The target is a macro domain-containing protein from Clupeocephala (the sequence may cover just one domain of it), and the binder is a nanobody, with both chains numbered sequentially as shown.

Target: MGEVGEEERSRLRDCYHHSLQKATDTKLRTVAFPCISTGIYGYPPEQAVHVALETVRKYLDEHHEKLDRVIFCVFLPTDKELYLKNLPLYFPSGESTHTHLNSSCFLVGE

Starting nanobody: QVQLQESGGGLVQAGGSLRLSCAASGTIDIILVSGWYRQAPGKEREFVATIALGDITFYADSVKGRFTISRDNAKNTVYLQMNSLKPEDTAVYYCAVAALVGDITEYWGQGTQVTVSS

Structure prediction before any mutation:
């Protein structure tokens, strides 16, 4: 049985990482992401949110001097619920952490 | 207040092309993400394409290679070029924008019908 889940997970991770790298290579201090979990067939939405948040967290941990903030602009209600639920797992309050701007947009970083 | 004006929808034969436009009017500091979502009858609204700061683009797998999102910053307008249209692309297409207007706020258009006939 193939690693369909791991191949799809890696593709999604690369999508976020490549976008972050492109932004910092072009000197952007702010990166905005939609929820792109629905762009990968068969990938469960909540797992996609974990990939997005984990990838951004790791990038910020490694490259915090290159970015001021990452904003998740999430338009679909079910995706908003998943981001609200899972954001604190990766960006706990009390540090350079997430800011809940409104029900649709979540800012992380400093 | 920001208002979104969609245009370019209509009826087209399979294999044909359409170009959707979404013009944002009002006082906008910065557009963070612009995109297109679609909803077919009896289905939930789904992601089609977005363009973010630095012209970073994202596409649903079902449209990748056929649809191209772009924008004209001088006109605050986002476009969706839809080529090689298929009957399954039939839906109401909605423009969505997350913009900084004091606060970061989400805006939606009223939707435009795209119908692809066999």
């Amino acid at each position: 049985m193939g690693e369909v889940g791991e191949e799809e997970r890696s593709r999604l991770r690369d999508c976020y990482h490549h976008s972050l790298q492109k932004a910092t290579d072009t000197k952007l201090r702010t990166v905005a992401f939609p929820c792109i979990s629905t762009g990968i067939y068969g990938y469960p939405p909540e797992q996609a949110v974990h990939v997005a948040l984990e990838t951004v967290r790791k990038y910020l941990d490694e490259h915090h001097e290159k970015l001021d903030r990452v904003i998740f602009c999430v338009f679909l209600p079910t995706d908003k619920e998943l981001y609200l639920k899972n954001l604190p797992l990766y960006f706990p309050s009390g540090e350079s952490t997430h800011t809940h701007l409104n029900s649709s947009c979540f800012l992380v970083g400093e | 207040q920001v208002q979104l004006q969609e245009s370019g929808g209509g009826l087209v034969q399979a294999g044909g092309s359409l170009r959707l436009s979404c013009a944002a009017s009002g006082t906008i500091d910065i557009i963070l993400v612009s995109g297109w979502y679609r909803q077919a009858p009896g289905k939930e609204r789904e992601f089609v394409a977005t363009i973010a700061l630095g012209d970073i683009t994202f596409y649903a797998d079902s449209v990748k290679g056929r649809f191209t999102i772009s924008r004209d910053n001088a006109k605050n307008t986002v476009y969706l070029q839809m080529n090689s249209l298929k009957p399954e692309d039939t839906a109401v297409y909605y423009c969505a924008v997350a913009a900084l207007v004091g606060d970061i706020t989400e805006y939606w258009g009223q939707g435009t019908q795209v119908t692809v006939s066999s």

Everything below, both the structures and whether a swap helps or hurts binding, is computed, and none of it has been confirmed by measurement.

Step 1 is A96F/T105L, two swaps in CDR3. In the starting design, A96 packs against the target's F75, while T105 only grazes the target's N102. The pair is predicted to be harmful, so the starting design remains the working design. F96 still sits on F75 and L105 still grazes N102, but other parts of the binder lose ground: L32 no longer packs on the target's C73, V33 loses F75, and D61 loses its packing on G39. A likely reading is that the added bulk in CDR3 nudges its neighbours out of place, though the two swaps can't be separated here.

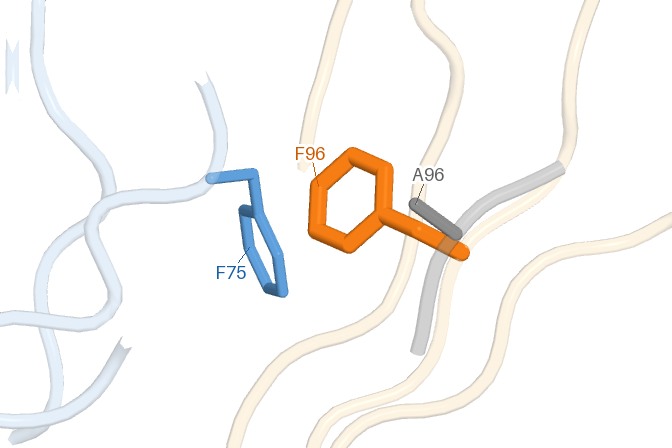
Close-up of A96F, with the old side chain in gray, the new one in orange and the target's F75 in blue. Here and below, any dashes link polar atoms that lie close in one sampled model; the text follows the consensus of the predictions, so the two can differ.

Step 2 is V33R, in CDR1. V33 packs on three target residues, A32, C73 and F75, all of them nonpolar or nearly so. The result is a large predicted loss, and the swap is dropped. The model can't place R33 against the target with any confidence, so there are no new contacts to read. The probable problem is a long, positively charged side chain arriving where the target offers mostly greasy surface.

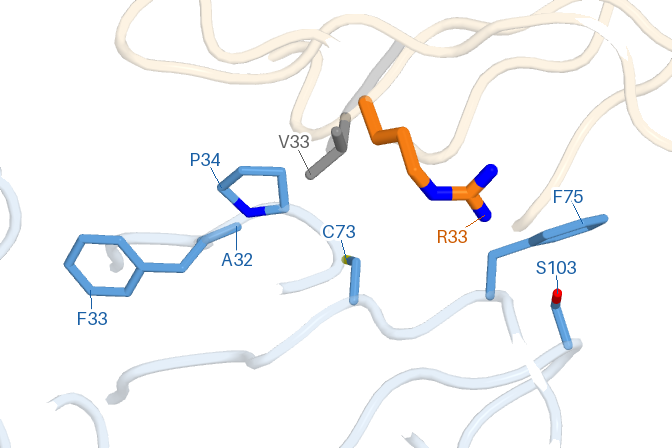
Close-up of V33R, with the target's A32, F33, P34, C73, F75 and S103 drawn around it.

Step 3 is A52V, in CDR2. A52 makes only light contact with the target's A32. This one is predicted to be harmless: it ranks about level with the working design, which stays unchanged. V52 does pack properly on A32, as a larger nonpolar side chain might. Meanwhile L32 loses its packing on I71 and C73, and L53 loses T30. The local gain may simply be cancelled by those losses.

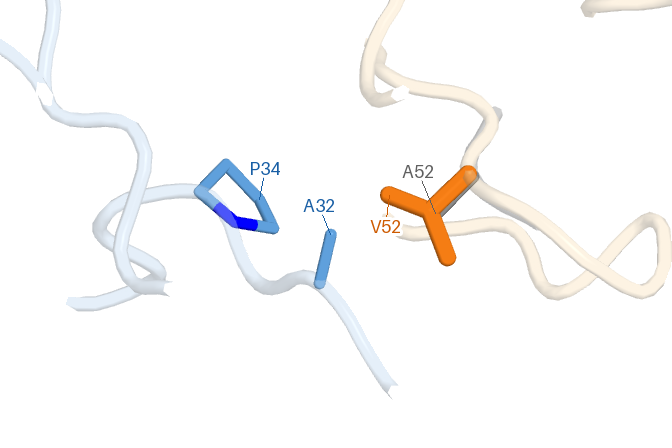
Close-up of A52V beside the target's A32 and P34.

Step 4 is Y59R/A96S. Y59, in CDR2, lightly touches the target's G39, and A96 is the CDR3 residue that packs on F75. Together they rank lower than the working design, and neither is kept. The direct contacts hardly change: R59 still brushes G39 and S96 still packs on F75. The one listed loss is D61's packing on G39. Serine's polar hydroxyl may suit the aromatic F75 less well than alanine's methyl does, but the contacts don't show which swap does the damage.

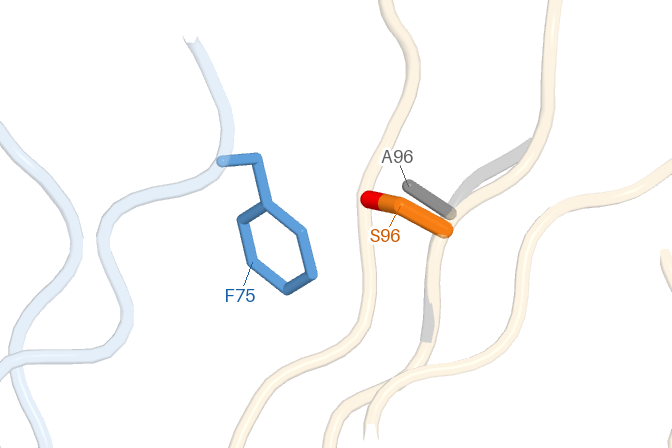
Close-up of A96S against the target's F75.

Step 5 is L32F, in CDR1. L32 packs on the target's I71 and C73. The swap brings a predicted gain, so F32 is carried forward into the working design. The new ring packs on T30 and I71, giving up C73. Further away, the binder's F47 picks up packing on T38, while D61 loses its packing on G39. Phenylalanine's larger nonpolar surface is a reasonable explanation for the improvement, since the number of contacts barely moves.

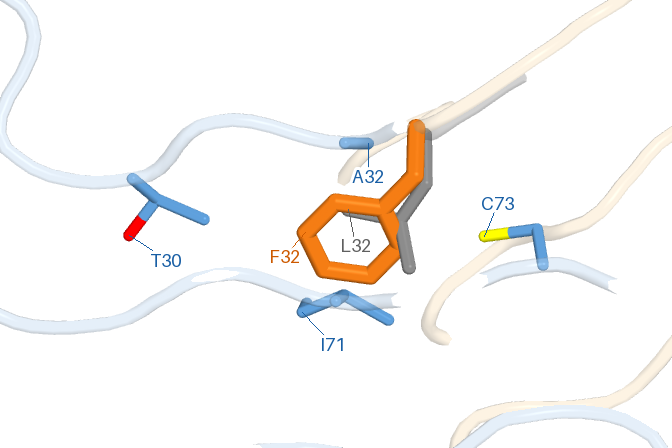
Close-up of L32F with the target's T30, A32, I71 and C73.

Step 6 is I56R, in CDR2. In the working design, I56 packs on the target's K22. Arginine here is predicted to be harmful, and I56 stays. R56 packs on S19 instead of K22, L53 loses T30, and F58 loses F33. Like charges offer a simple explanation: a positive side chain is a poor neighbour for a lysine.

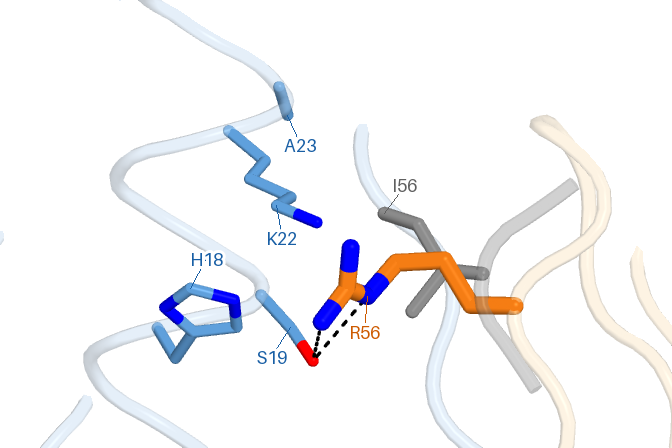
Close-up of I56R near the target's H18, S19, K22 and A23.

Step 7 is F32M/I104L. F32 packs on T30 and I71. I104, in CDR3, packs on the target's L101 and C105, and its backbone hydrogen-bonds to N102. The double swap ranks lower, so the working design keeps both F32 and I104. L104 holds on to all of the old contacts at its position. M32, by contrast, only grazes T30, A32 and I71, and both F47's packing on T38 and L53's packing on T30 disappear. The contacts point towards the missing aromatic ring at 32, but with two swaps made at once that remains an inference.

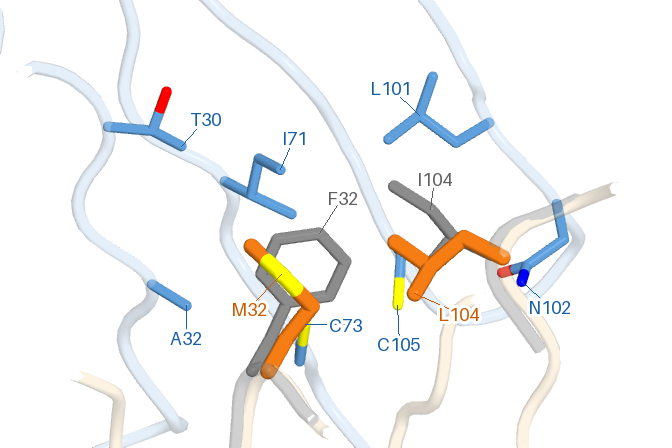
Close-up of F32M and I104L, with the target's T30, A32, I71, C73, L101, N102 and C105.

Step 8 is V33L/T50S. V33 packs on A32, C73 and F75, and T50, in CDR2, packs on the target's P34. This pair gives a predicted gain, and both swaps join the working design. L33 keeps all three of the old partners and adds F33 and P34. S50 still packs on P34. Around them, F47 moves from T38 to P34, and A98 loses F75. Leucine's extra length plausibly lets it cover more of the nonpolar surface; whether T50S helps, or is just carried along, can't be told from this step.

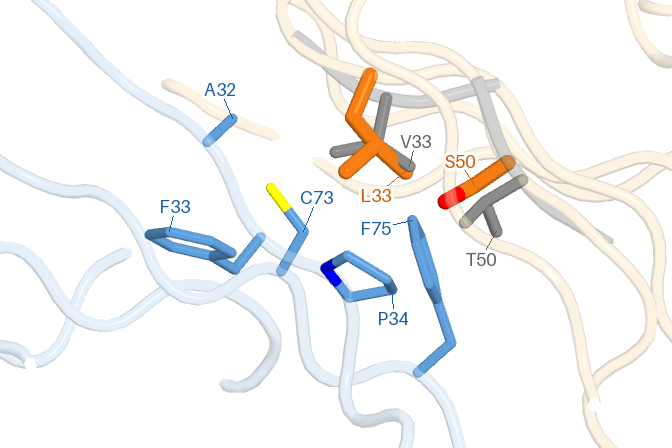
Close-up of V33L and T50S against the target's A32, F33, P34, C73 and F75.

Step 9 is I56W/E106Y. I56 now packs on K22 and A23. E106, in CDR3, is busier: it packs on F75 and S104, forms a salt bridge with the target's K80 and hydrogen-bonds to S104. The outcome is a large predicted loss, and the working design is unchanged. Neither W56 nor Y106 gets a trustworthy placement. Tyrosine has no negative charge with which to keep the salt bridge to K80, which may be a major part of the loss, though the bulky tryptophan could contribute too.

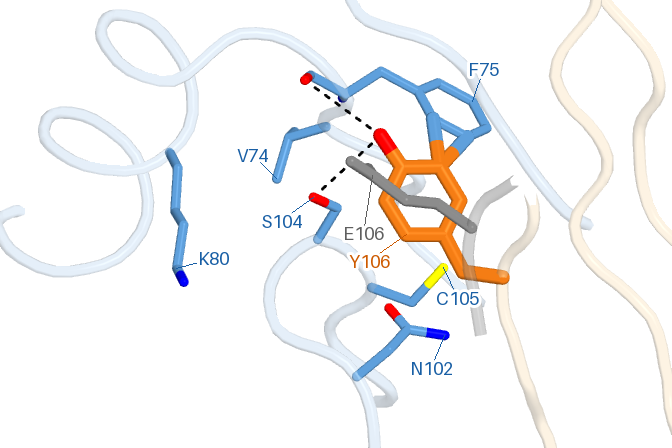
Close-up of E106Y with the target's V74, F75, K80, N102, S104 and C105.

Step 10 is I104N, on its own. I104 packs on C105, and its backbone hydrogen-bonds to N102. The swap is predicted to be strongly harmful and isn't kept. The model finds no reliable position for N104. Since the hydrogen bond comes from the backbone, the side chain is the obvious difference: a polar amide replaces a greasy isoleucine, which probably suits this spot poorly.

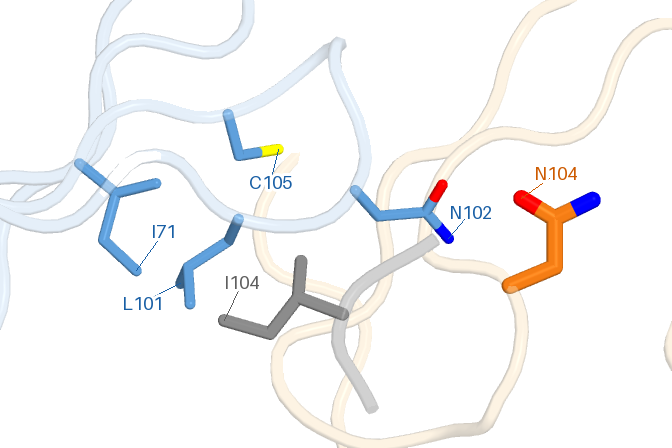
Close-up of I104N, laid onto the earlier design's pose, with the target's I71, L101, N102 and C105.

Step 11 is G54D, in CDR2. G54 has no side chain to offer and only grazes the target's K22 and L28. The swap ranks far lower, and glycine stays. Oddly, the new residue looks productive in isolation: D54 hydrogen-bonds to the target's T26 and packs on L28, and A98 regains F75. But F32 loses T30, and L33 loses both F33 and F75. The new polar contact may come at the expense of nonpolar packing elsewhere, although these changes don't fully explain so large a drop.

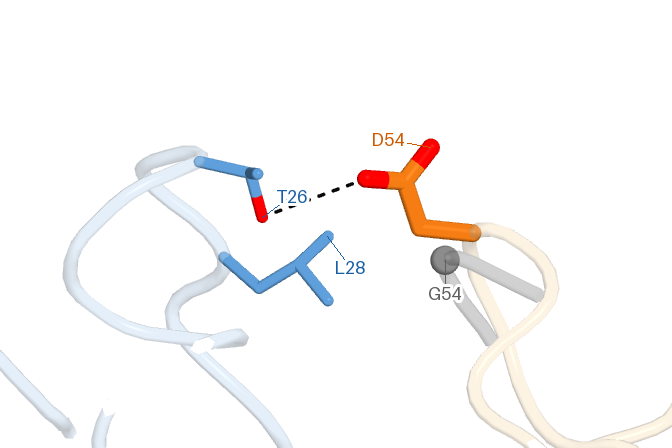
Close-up of G54D beside the target's T26 and L28.

Step 12 is D55V/F58L, both in CDR2. D55 lightly touches K22, while F58 covers a broad patch of the target: C15, S19, F33, P34 and I36. Again there is a large predicted loss, and the working design stands. V55 packs on L28, L58 keeps everything except S19, and A98 gains F75, while L33 loses F33. Leucine is smaller than phenylalanine and lacks its ring, so it may fill this patch less well. Still, the contact changes look mild next to the outcome, and the blame can't be divided between the two swaps.

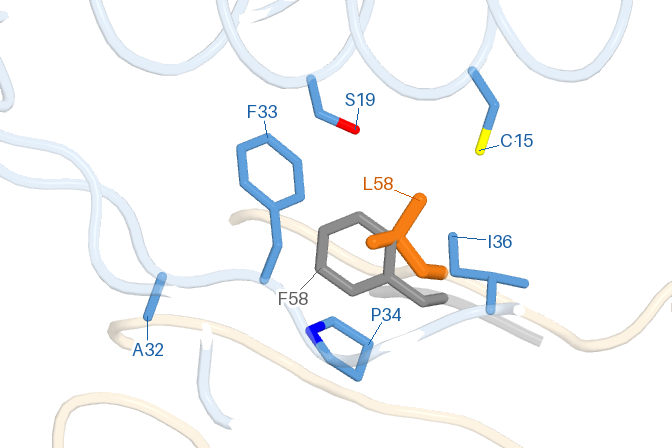
Close-up of F58L with the target's C15, S19, A32, F33, P34 and I36.

Step 13 is L33A/D55N. L33 packs on A32, F33, P34, C73 and F75, and D55 grazes K22. The pair is predicted to be strongly harmful, so both original residues stay. No dependable pose emerges for either A33 or N55. Cutting leucine down to alanine removes most of a side chain that touches five target residues, which is the likelier source of trouble, but D55N isn't tested alone.

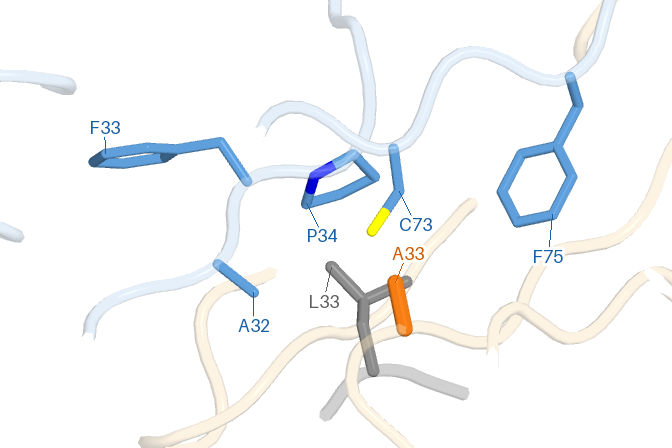
Close-up of L33A with the target's A32, F33, P34, C73 and F75.

Step 14 is F32D/I104L. F32 packs on T30 and I71; I104 packs on C105 and makes its backbone hydrogen bond to N102. This combination ranks far below the working design and is discarded. Neither new residue can be placed with confidence. A negative charge in place of an aromatic ring next to I71 is a plausible culprit, with the usual caution that I104L comes along with it.

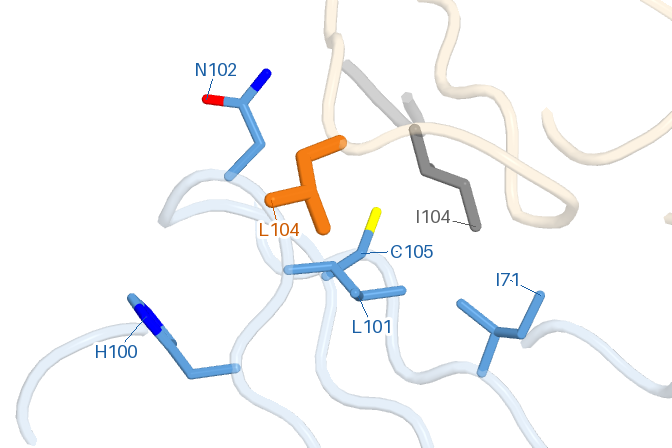
Close-up of I104L, laid onto the earlier design's pose, with the target's I71, H100, L101, N102 and C105.

Step 15 is V97F/D103N, in CDR3. Both residues are peripheral: V97 brushes F75 and D103 brushes N102. The result is a predicted loss, and neither swap is adopted. F97 still only brushes F75, and N103 has no lasting contact with the target. The more striking change is at L33, which loses A32, F33 and F75. The larger phenylalanine may crowd the loop and disturb that packing, but the contacts don't prove it.

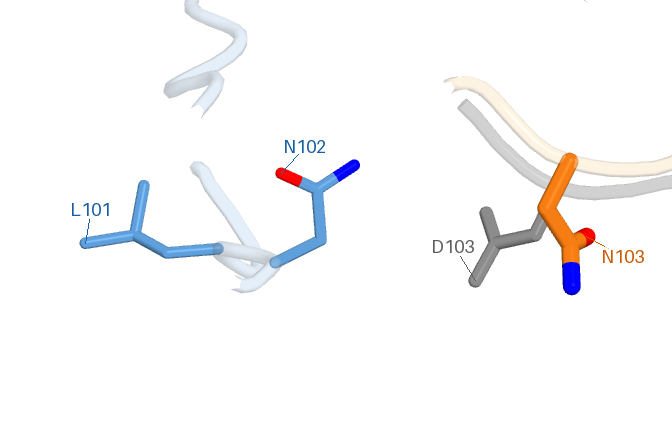
Close-up of D103N with the target's L101 and N102.

Step 16 is T105P/E106D. T105 grazes N102, and E106 has its packing on F75 and S104, its salt bridge with K80 and its hydrogen bond to S104. The swaps bring a large predicted loss, and the working design keeps T105 and E106. The whole pose shifts. P105 has no steady contact, and D106 only skims P34 and F75, with the salt bridge and hydrogen bond gone. F32 loses T30, L33 loses F75 and I56 loses K22. Aspartate carries the same charge as glutamate on a shorter side chain, so reach may matter here, although the proline could also be behind the shift.

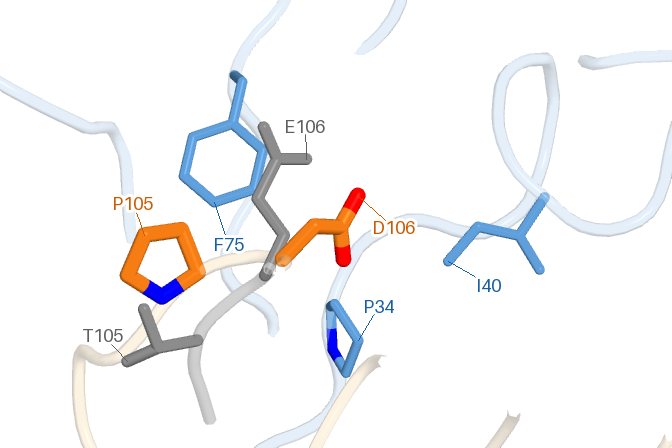
Close-up of T105P and E106D, with the old binder laid onto the new pose and the target's P34, I40 and F75 drawn.

The best design overall is therefore the one from step 8, which is the starting nanobody with L32F/V33L/T50S. It is predicted to rank far above the start, and its modelled interface is moderately confident.

Final nanobody: QVQLQESGGGLVQAGGSLRLSCAASGTIDIIFLSGWYRQAPGKEREFVASIALGDITFYADSVKGRFTISRDNAKNTVYLQMNSLKPEDTAVYYCAVAALVGDITEYWGQGTQVTVSS

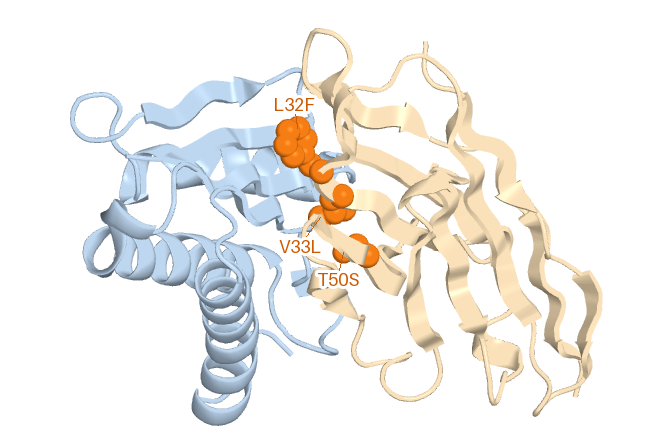
The whole final complex, with the target in pale blue, the binder in pale orange and the side chains that differ from the start as orange spheres.

So what does this target want from a binder? The predictions favor a nonpolar core in CDR1. Position 32 does best with an aromatic: phenylalanine beats leucine in a clean single swap, and methionine and aspartate both rank lower, though each arrives with I104L. Position 33 wants a mid-sized greasy side chain that spans the target's A32, F33, P34, C73 and F75. Leucine is in the best design, arginine fails alone, and alanine fails alongside D55N.

In CDR2, keep F58 over the patch from C15 to I36, and keep I56 near K22 and A23. Arginine at 56 is predicted to hurt by itself; tryptophan there and leucine at 58 are only seen in losing pairs. Leave G54 alone, and be wary of changing D55, since both swaps there sit in losing pairs. Position 50 accepts serine in a winning pair, and position 52 tolerates valine without gaining from it.

In CDR3, E106 looks like the polar anchor, through K80 and S104. Both replacements lose those contacts or any clear pose, though never as single swaps. I104 should stay nonpolar: asparagine alone is strongly unfavorable, and leucine has only been seen in losing pairs. A small, nonpolar residue at 96 seems the safest partner for F75, as both phenylalanine and serine appear in pairs that rank lower.

The general habit to avoid is putting charge or polarity into the greasy centre. The other is judging a swap by its own new contacts alone: G54D gains a hydrogen bond and is still predicted to be far worse.